# Mutations in a nanobody modeled against an Aspergillus DRBM domain-containing protein

Target, a DRBM domain-containing protein from Aspergillus: MAAAYSPQASKWQDKLNEYCTQAKIAPPVYNFFTDRRGGRTAWSTSVTIQSPTSLYPLKFNARYFYDGTNNAQEDAAEVALGKLPPLRQA

Starting nanobody (VHH), numbered sequentially like the target: QVQLQESGGGLVQAGGSLRLSCAASGRTFSNYAMGWFRQAPGKEREFVAAIDWFFGSTKYVDSVKGRFTISRDNSKNTVYLEMNSLKPEDTAVYYCGALLGLGGRITRSEDYDYWGQGTQVTVSS

Predicted structure:
């Protein structure tokens, strides 16, 4: 039995999806990268946000390589939310 | 809430230069796309220049390209419009606007959240 580090697997992805929905922009798009060590594949990703307010797509990289794509997506989403501006207040 | 104050307008002869400033107060300035618009008497407010918040990329209306430069200084919470080679048709009240979020278009005045009171630029022939 191994205790894996297991953050809330969809928390940040769900928040980023909601952010994009409330901002009335397209959903986030994830592109993945791999690194192979000792017969294991590690994953990282870049999440892209398309916004009419920005002249270029906004890209945010996960900070690390992970054992699975979901953990990479969670990390990239957290990075994006930490850098995106607050939504308009009602 | 953001408050915007323009300054630097005035009377100038054709071919002259002015630098407009727009000081922002309130929330963190770096979270806003910023734009300059102008309105001549009897006309609608028209887009002049904008600068996005993430990359600092700029867009200009064709009639001012090569003559006007928008820039921002986040340490001073200020956006600038450097206007060179001024023409009588540049005469207008110039307004600074701030756009929060990612859903608005930086060239559309209707999408901006906050506006300054304006500064008059008059270019005599």
């Amino acid at each position: 039995m191994a205790a894996a580090y297991s953050p809330q697997a969809s928390k940040w992805q769900d928040k980023l999806n909601e952010y994009c929905t409330q901002a009335k922009i397209a959903p986030p798009v994830y592109n993945f990268f791999t690194d192979r060590r000792g017969g294991r594949t590690a994953w990282s990703t870049s999440v892209t946000i398309q916004s009419p307010t920005s002249l270029y797509p906004l890209k945010f990289n996960a900070r690390y390589f992970y054992d699975g794509t979901n953990n990479a997506q969670e990390d990239a989403a957290e990075v994006a939310l930490g850098k995106l501006p607050p939504l308009r207040q009602a | 809430q953001v408050q915007l104050q323009e300054s630097g307008g005035g009377l100038v002869q054709a071919g002259g230069s002015l630098r407009l400033s727009c000081a922002a107060s309130g929330r963190t300035f770096s979270n806003y796309a910023m734009g300059w618009f102008r309105q001549a008497p009897g006309k609608e407010r028209e887009f002049v220049a904008a600068i996005d918040w993430f990359f600092g990329s700029t867009k200009y209306v064709d009639s001012v390209k090569g003559r006007f430069t928008i820039s921002r200084d986040n340490s001073k919470n200020t956006v600038y419009l450097e206007m060179n080679s001024l023409k009588p048709e540049d005469t207008a009240v110039y307004y600074c606007g701030a756009l929060l979020g990612l859903g608005g278009r930086i060239t559309r005045s209707e999408d901006y959240d906050y506006w300054g009171q304006g500064t008059q630029v008059t270019v005599s022939s």

Every structure and effect described here was computed, from a comparison of predicted interfaces, and none was measured.

## Step 1: G103L

G103L pushed predicted binding downward relative to the starting design, which remained the parent (the best design so far). The mutation put a bulky side chain on a flexible CDR3 glycine. Neither nanobody could be placed reliably on the target, so no contact explained the difference.

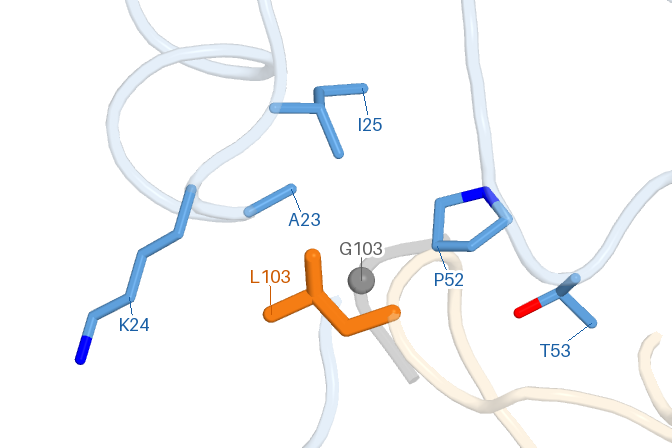
G103L near target Ile25, Pro52 and Thr53, with the old side chain in gray, the new one in orange and target residues in blue. Each close-up shows one of several predicted models, with close polar atoms joined by dashes; the text counts only contacts that most of the models share.

## Step 2: L99F

Predicted affinity for the L99F variant went down, and the parent was kept. With either leucine or the larger, aromatic phenylalanine at this CDR3 position, the binding mode was uncertain and the cause could not be traced.

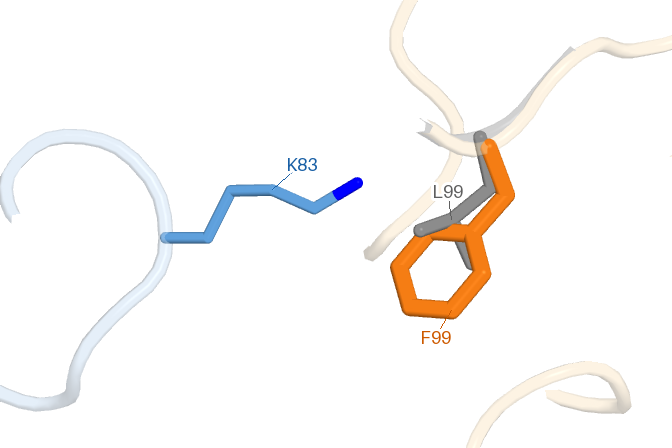
L99F near target Lys83, with the old binder laid onto the new pose.

## Step 3: F55H

The modeled complex suggested that F55H tightened binding, and the variant became the parent. A credible pose now emerged, in which His55 of CDR2 lay against target Tyr56 and hydrogen-bonded to the backbone of target Pro57. Histidine offers a flat ring, as phenylalanine does, but adds nitrogens that can hydrogen-bond, which may have helped fix the loop in place.

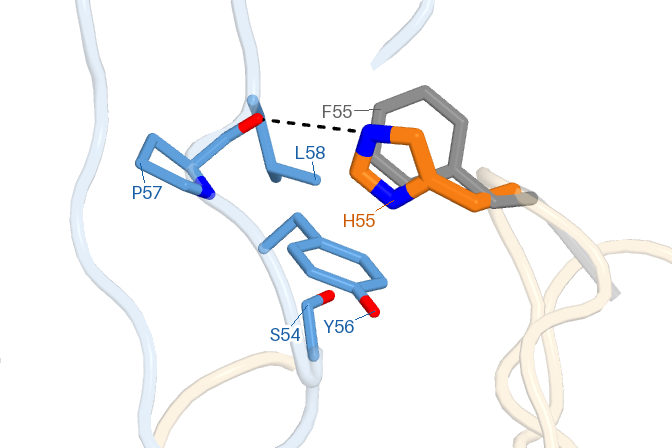
F55H beside target Tyr56, Pro57 and Leu58.

## Step 4: I106P

Per the model, I106P probably lowered affinity, and it was discarded. In the parent, Ile106 of CDR3 rested against target Thr53 and Leu55; with proline, the pose became unreliable. Proline may have both removed a useful hydrophobic contact and constrained the loop unfavorably.

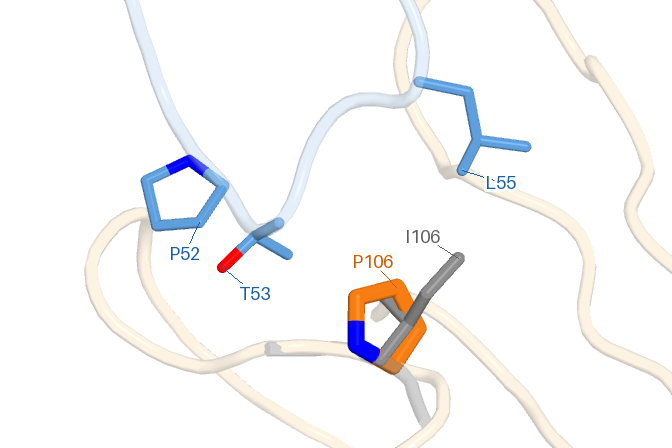
I106P beside target Pro52, Thr53 and Leu55.

## Step 5: W53K

W53K drove predicted binding sharply downward and was rejected. Trp53 of CDR2 had covered target Leu84 and Pro85, whereas the lysine variant had no dependable pose. A flexible, charged side chain was presumably a poor substitute for a broad ring on this nonpolar patch.

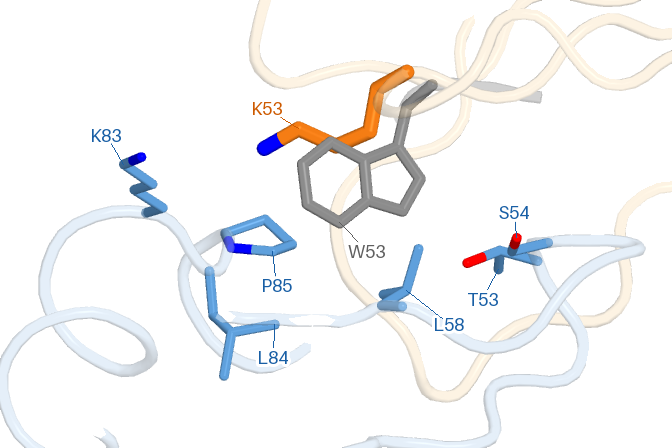
W53K near target Leu58, Leu84 and Pro85.

## Step 6: S57A

Predicted affinity for the S57A variant went up, and it replaced the parent. Both serine and alanine at this CDR2 position touched target Leu55 and Tyr56, so no new contact accounted for the gain. A methyl group may simply have suited these largely hydrophobic neighbors better than a hydroxyl.

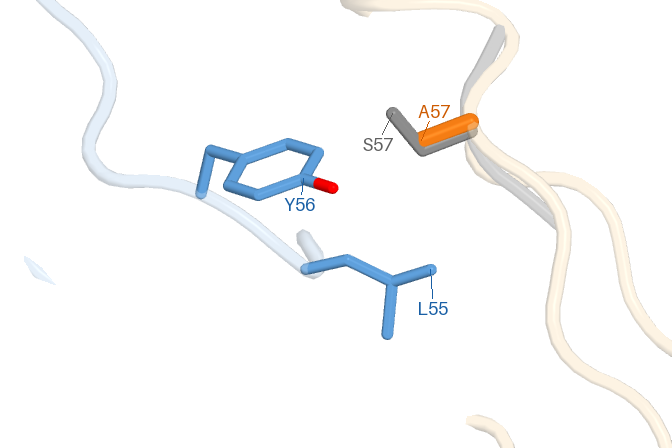
S57A beside target Leu55 and Tyr56.

## Step 7: F54L

The modeled complex indicated that F54L loosened binding greatly, so the parent stood. Phe54 of CDR2 had spanned Leu58 and Phe60 on a target strand, but leucine reached only Phe60. Binder Asp52 also lost its contact with target Ser54 and its hydrogen bond to the target Leu55 backbone, and binder His55 lost its bond to target Pro57. The aromatic ring therefore appeared to seat the surrounding loop as well.

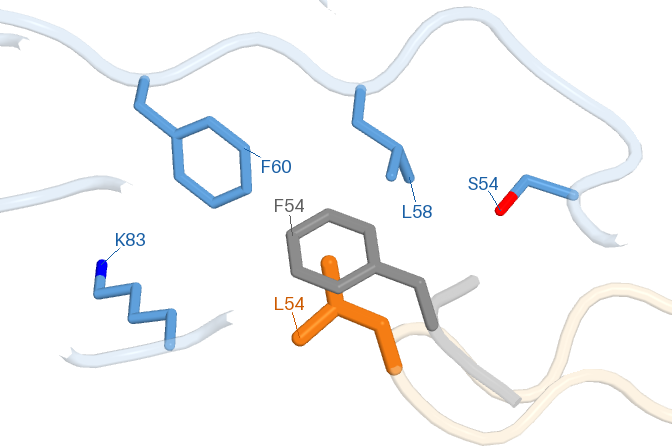
F54L beside target Leu58 and Phe60.

## Step 8: L100Y

According to the model, L100Y probably boosted affinity, and it was carried forward. Leu100 of CDR3 had met only target Arg88. Tyrosine kept that contact, extended over target Pro85 and Pro86, and hydrogen-bonded to the Pro86 backbone. Aromatic rings stack well against proline, and this fit, together with the new bond, plausibly produced the gain.

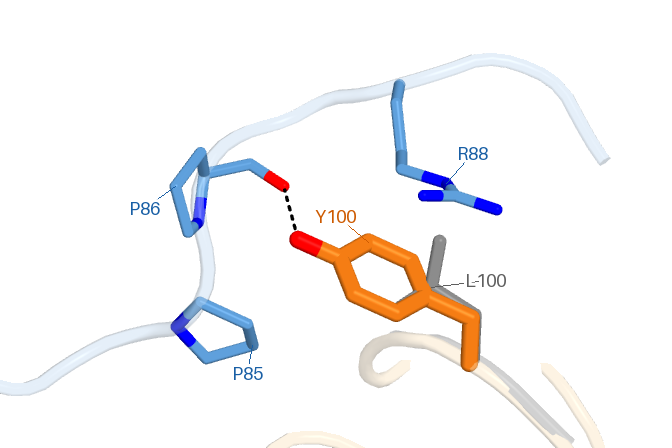
L100Y beside target Pro85, Pro86 and Arg88.

## Step 9: D52S and G104H

Together, D52S and G104H sent predicted binding steeply downward, and neither was kept. In the parent, Asp52 of CDR2 touched target Ser54 and hydrogen-bonded to the target Leu55 backbone, while Gly104 of CDR3 bonded through its own backbone to target Thr53. The variant could not be placed with confidence. Serine may have been too short or histidine too bulky, but their effects could not be separated.

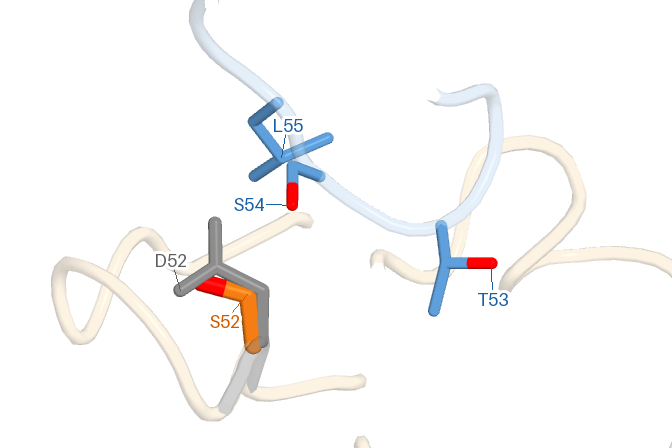
D52S near target Thr53, Ser54 and Leu55, with the variant laid onto the earlier design's pose.

## Step 10: K59P

Predicted affinity for the K59P variant fell markedly, and the parent was retained. Proline at this CDR2 position still touched target Leu55, as lysine had. However, binder Asp52 lost its hydrogen bond to that residue's backbone, and binder Ile106 lost contact with it too. Proline, being rigid and lacking an amide hydrogen, may have distorted the binder around target Leu55.

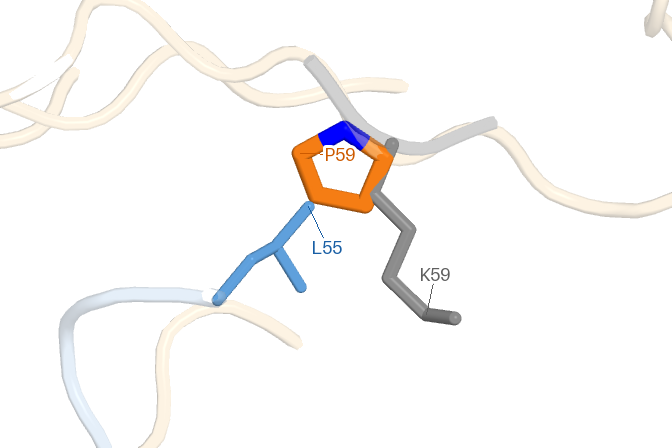
K59P beside target Leu55.

## Step 11: L102A

In the modeled complex, L102A loosened binding substantially, and it was not adopted. Leu102 of CDR3 had nestled among target Tyr19, Ile25, Ser51, Leu58 and Pro85, with its backbone hydrogen-bonded to target Ser51 and Thr53. Alanine lost those bonds and only grazed target Tyr19, Thr53 and Pro85. Leucine seemed to anchor the loop in a mostly hydrophobic pocket that a methyl group could not fill.

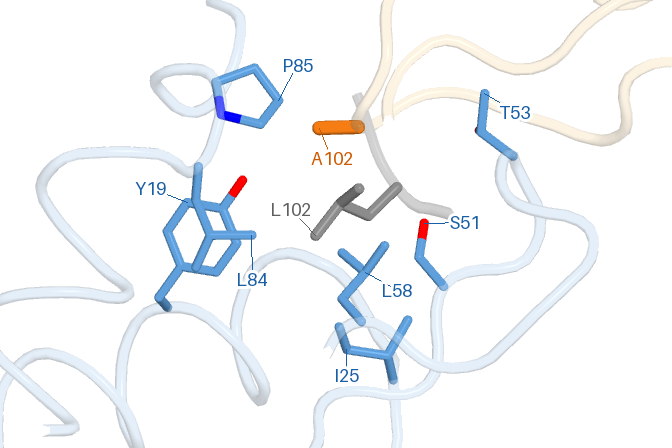
L102A among target Tyr19, Ile25, Ser51, Leu58 and Pro85.

## Step 12: A33S and G103A

Per the model, A33S and G103A together probably raised affinity, and both entered the parent. Residue 33 of CDR1 still only brushed target Thr53, and residue 103 of CDR3 kept its backbone hydrogen bond to it. Elsewhere, binder Leu102 gained a backbone-to-backbone bond with target Thr53 and binder Arg105 met target Pro52, while binder Leu99 lost contact with Thr53. CDR3 may have settled into a better fit, although neither mutation could be credited alone.

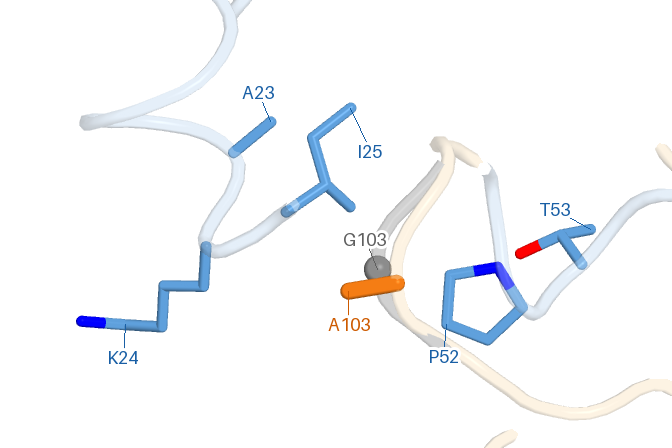
G103A near target Ile25, Pro52 and Thr53.

## Step 13: N31H

N31H moved predicted binding essentially nowhere, so the parent was unchanged. Asparagine and histidine at this CDR1 position both lay against target Pro85, which apparently accommodated either. Binder Leu99 regained its contact with target Thr53, without evident benefit.

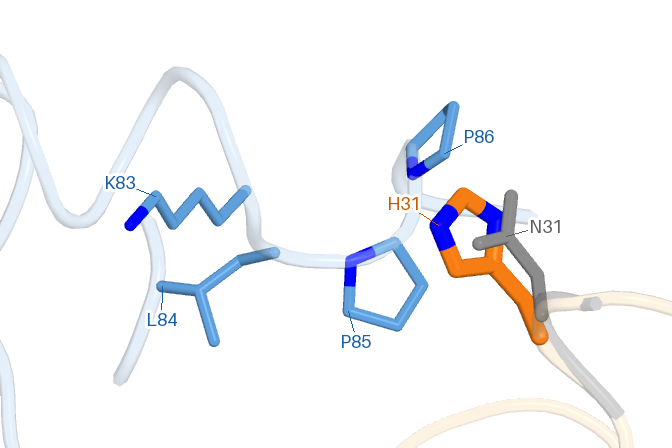
N31H beside target Leu84, Pro85 and Pro86.

## Step 14: L102F and G104A

Predicted affinity for the variant carrying L102F and G104A dropped steeply, and both were discarded. Binder Leu102 had filled the target pocket, and it and binder Gly104 had both hydrogen-bonded to target Thr53; the variant had no trustworthy pose. Phenylalanine may have overfilled the pocket, or alanine may have disturbed a backbone shape that required glycine. As in step 9, the role of position 104 was not isolated.

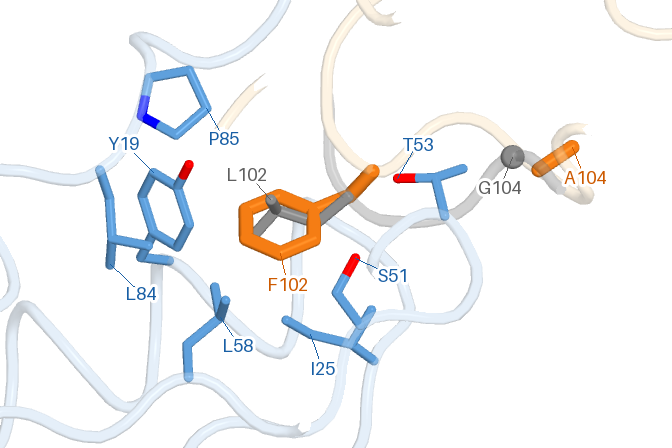
L102F and G104A near target Tyr19, Ile25, Thr53 and Leu58.

## Step 15: H55F

The modeled complex suggested that H55F, a return to the original CDR2 residue, loosened binding severely, so histidine stayed. Binder His55 had contacted target Tyr56 and bonded to the target Pro57 backbone, and with phenylalanine the pose again became uncertain. The intervening gains did not compensate, supporting the inference that this site needed a polar group on the ring.

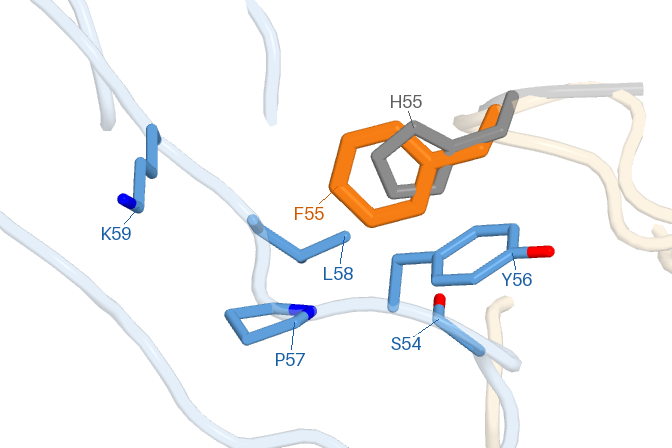
H55F near target Tyr56 and Pro57, with the variant laid onto the earlier design's pose.

## Step 16: D113G

By the model's estimate, D113G probably did not alter affinity appreciably, and the parent was kept. Neither residue at this CDR3 position made a persistent contact with the target, which likely explained why removing the charge mattered little.

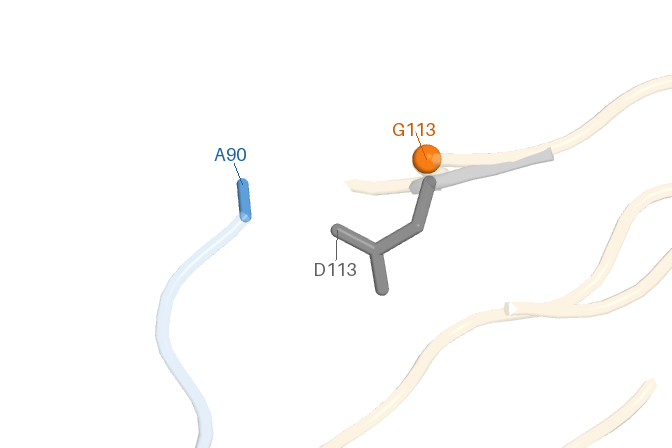
D113G shown with target Ala90.

## Step 17: Y100W

Y100W pushed predicted binding far downward and was rejected. In the current parent, Tyr100 of CDR3 lay against target Pro85 and Arg88 and bonded to the target Pro86 backbone. Tryptophan made all these interactions and also packed against Pro86, so the contacts did not explain the loss. The larger ring may have fitted less comfortably despite touching more of the target.

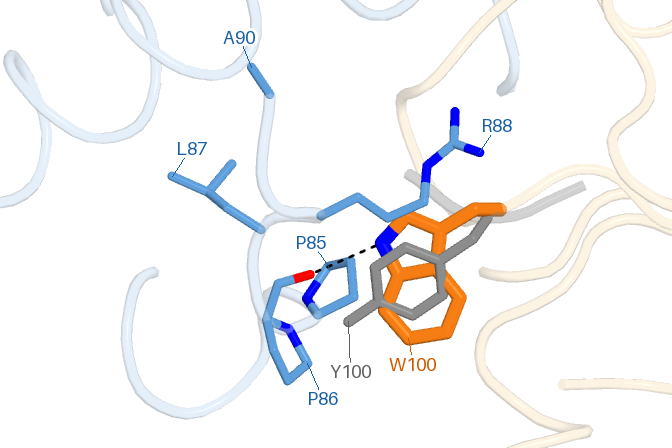
Y100W beside target Pro85, Pro86 and Arg88.

## Step 18: T58S

Predicted affinity for the T58S variant stayed about the same, and the parent was retained. Threonine and serine at this CDR2 position each only skimmed target Leu55, so the extra methyl group of threonine seemed to contribute little.

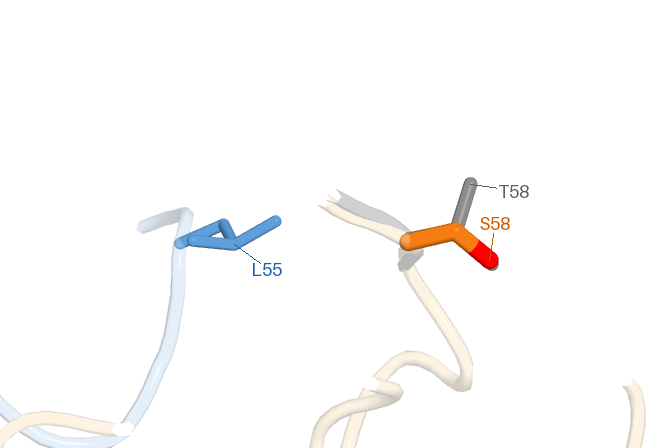
T58S near target Leu55.

## The resulting design and what the target favored

The best design was the parent established in step 12, carrying A33S, F55H, S57A, L100Y and G103A. It had a confidently modeled interface and far better predicted binding than the starting nanobody.

Final sequence: QVQLQESGGGLVQAGGSLRLSCAASGRTFSNYSMGWFRQAPGKEREFVAAIDWFHGATKYVDSVKGRFTISRDNSKNTVYLEMNSLKPEDTAVYYCGALYGLAGRITRSEDYDYWGQGTQVTVSS

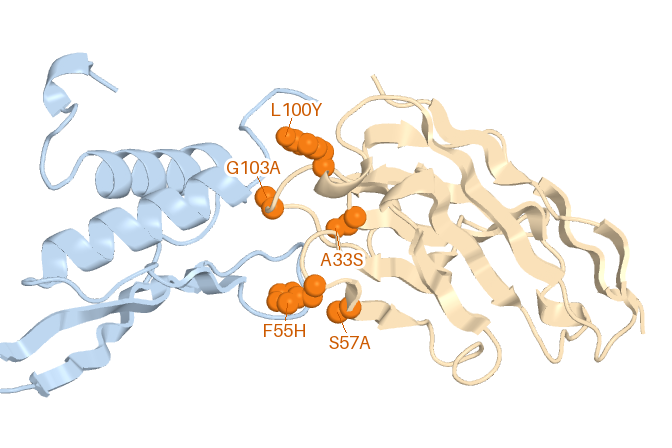
The whole final complex, with the target in pale blue, the binder in pale orange and the side chains that differ from the start as orange spheres.

The predictions favored an interface carried by CDR2 and CDR3, combining closely fitted hydrophobic side chains with hydrogen bonds to the target's loops. In CDR2, they favored aromatic Trp53 over target Leu84 and Pro85, aromatic Phe54 across target Leu58 and Phe60, hydrogen-bonding His55 at the target Pro57 backbone, and small, nonpolar Ala57 beside target Leu55 and Tyr56. In CDR3, they favored Tyr100 along target Pro85 to Arg88, Leu102 in the pocket lined by target Tyr19, Ile25 and Leu58, and hydrophobic Ile106 against target Thr53 and Leu55.

The backbone of binder residues 101 to 104 formed hydrogen bonds with target Thr53. Binder Asp52 and Gly104 also seemed worth preserving, although each was changed only alongside another mutation. Binder positions 31, 58 and 113 tolerated the substitutions tried.

The predictions argued against proline at binder positions 59 and 106, lysine at 53, smaller side chains at 54 and 102, phenylalanine at 55 and tryptophan at 100. They favored a match of size and polarity at each site over added bulk.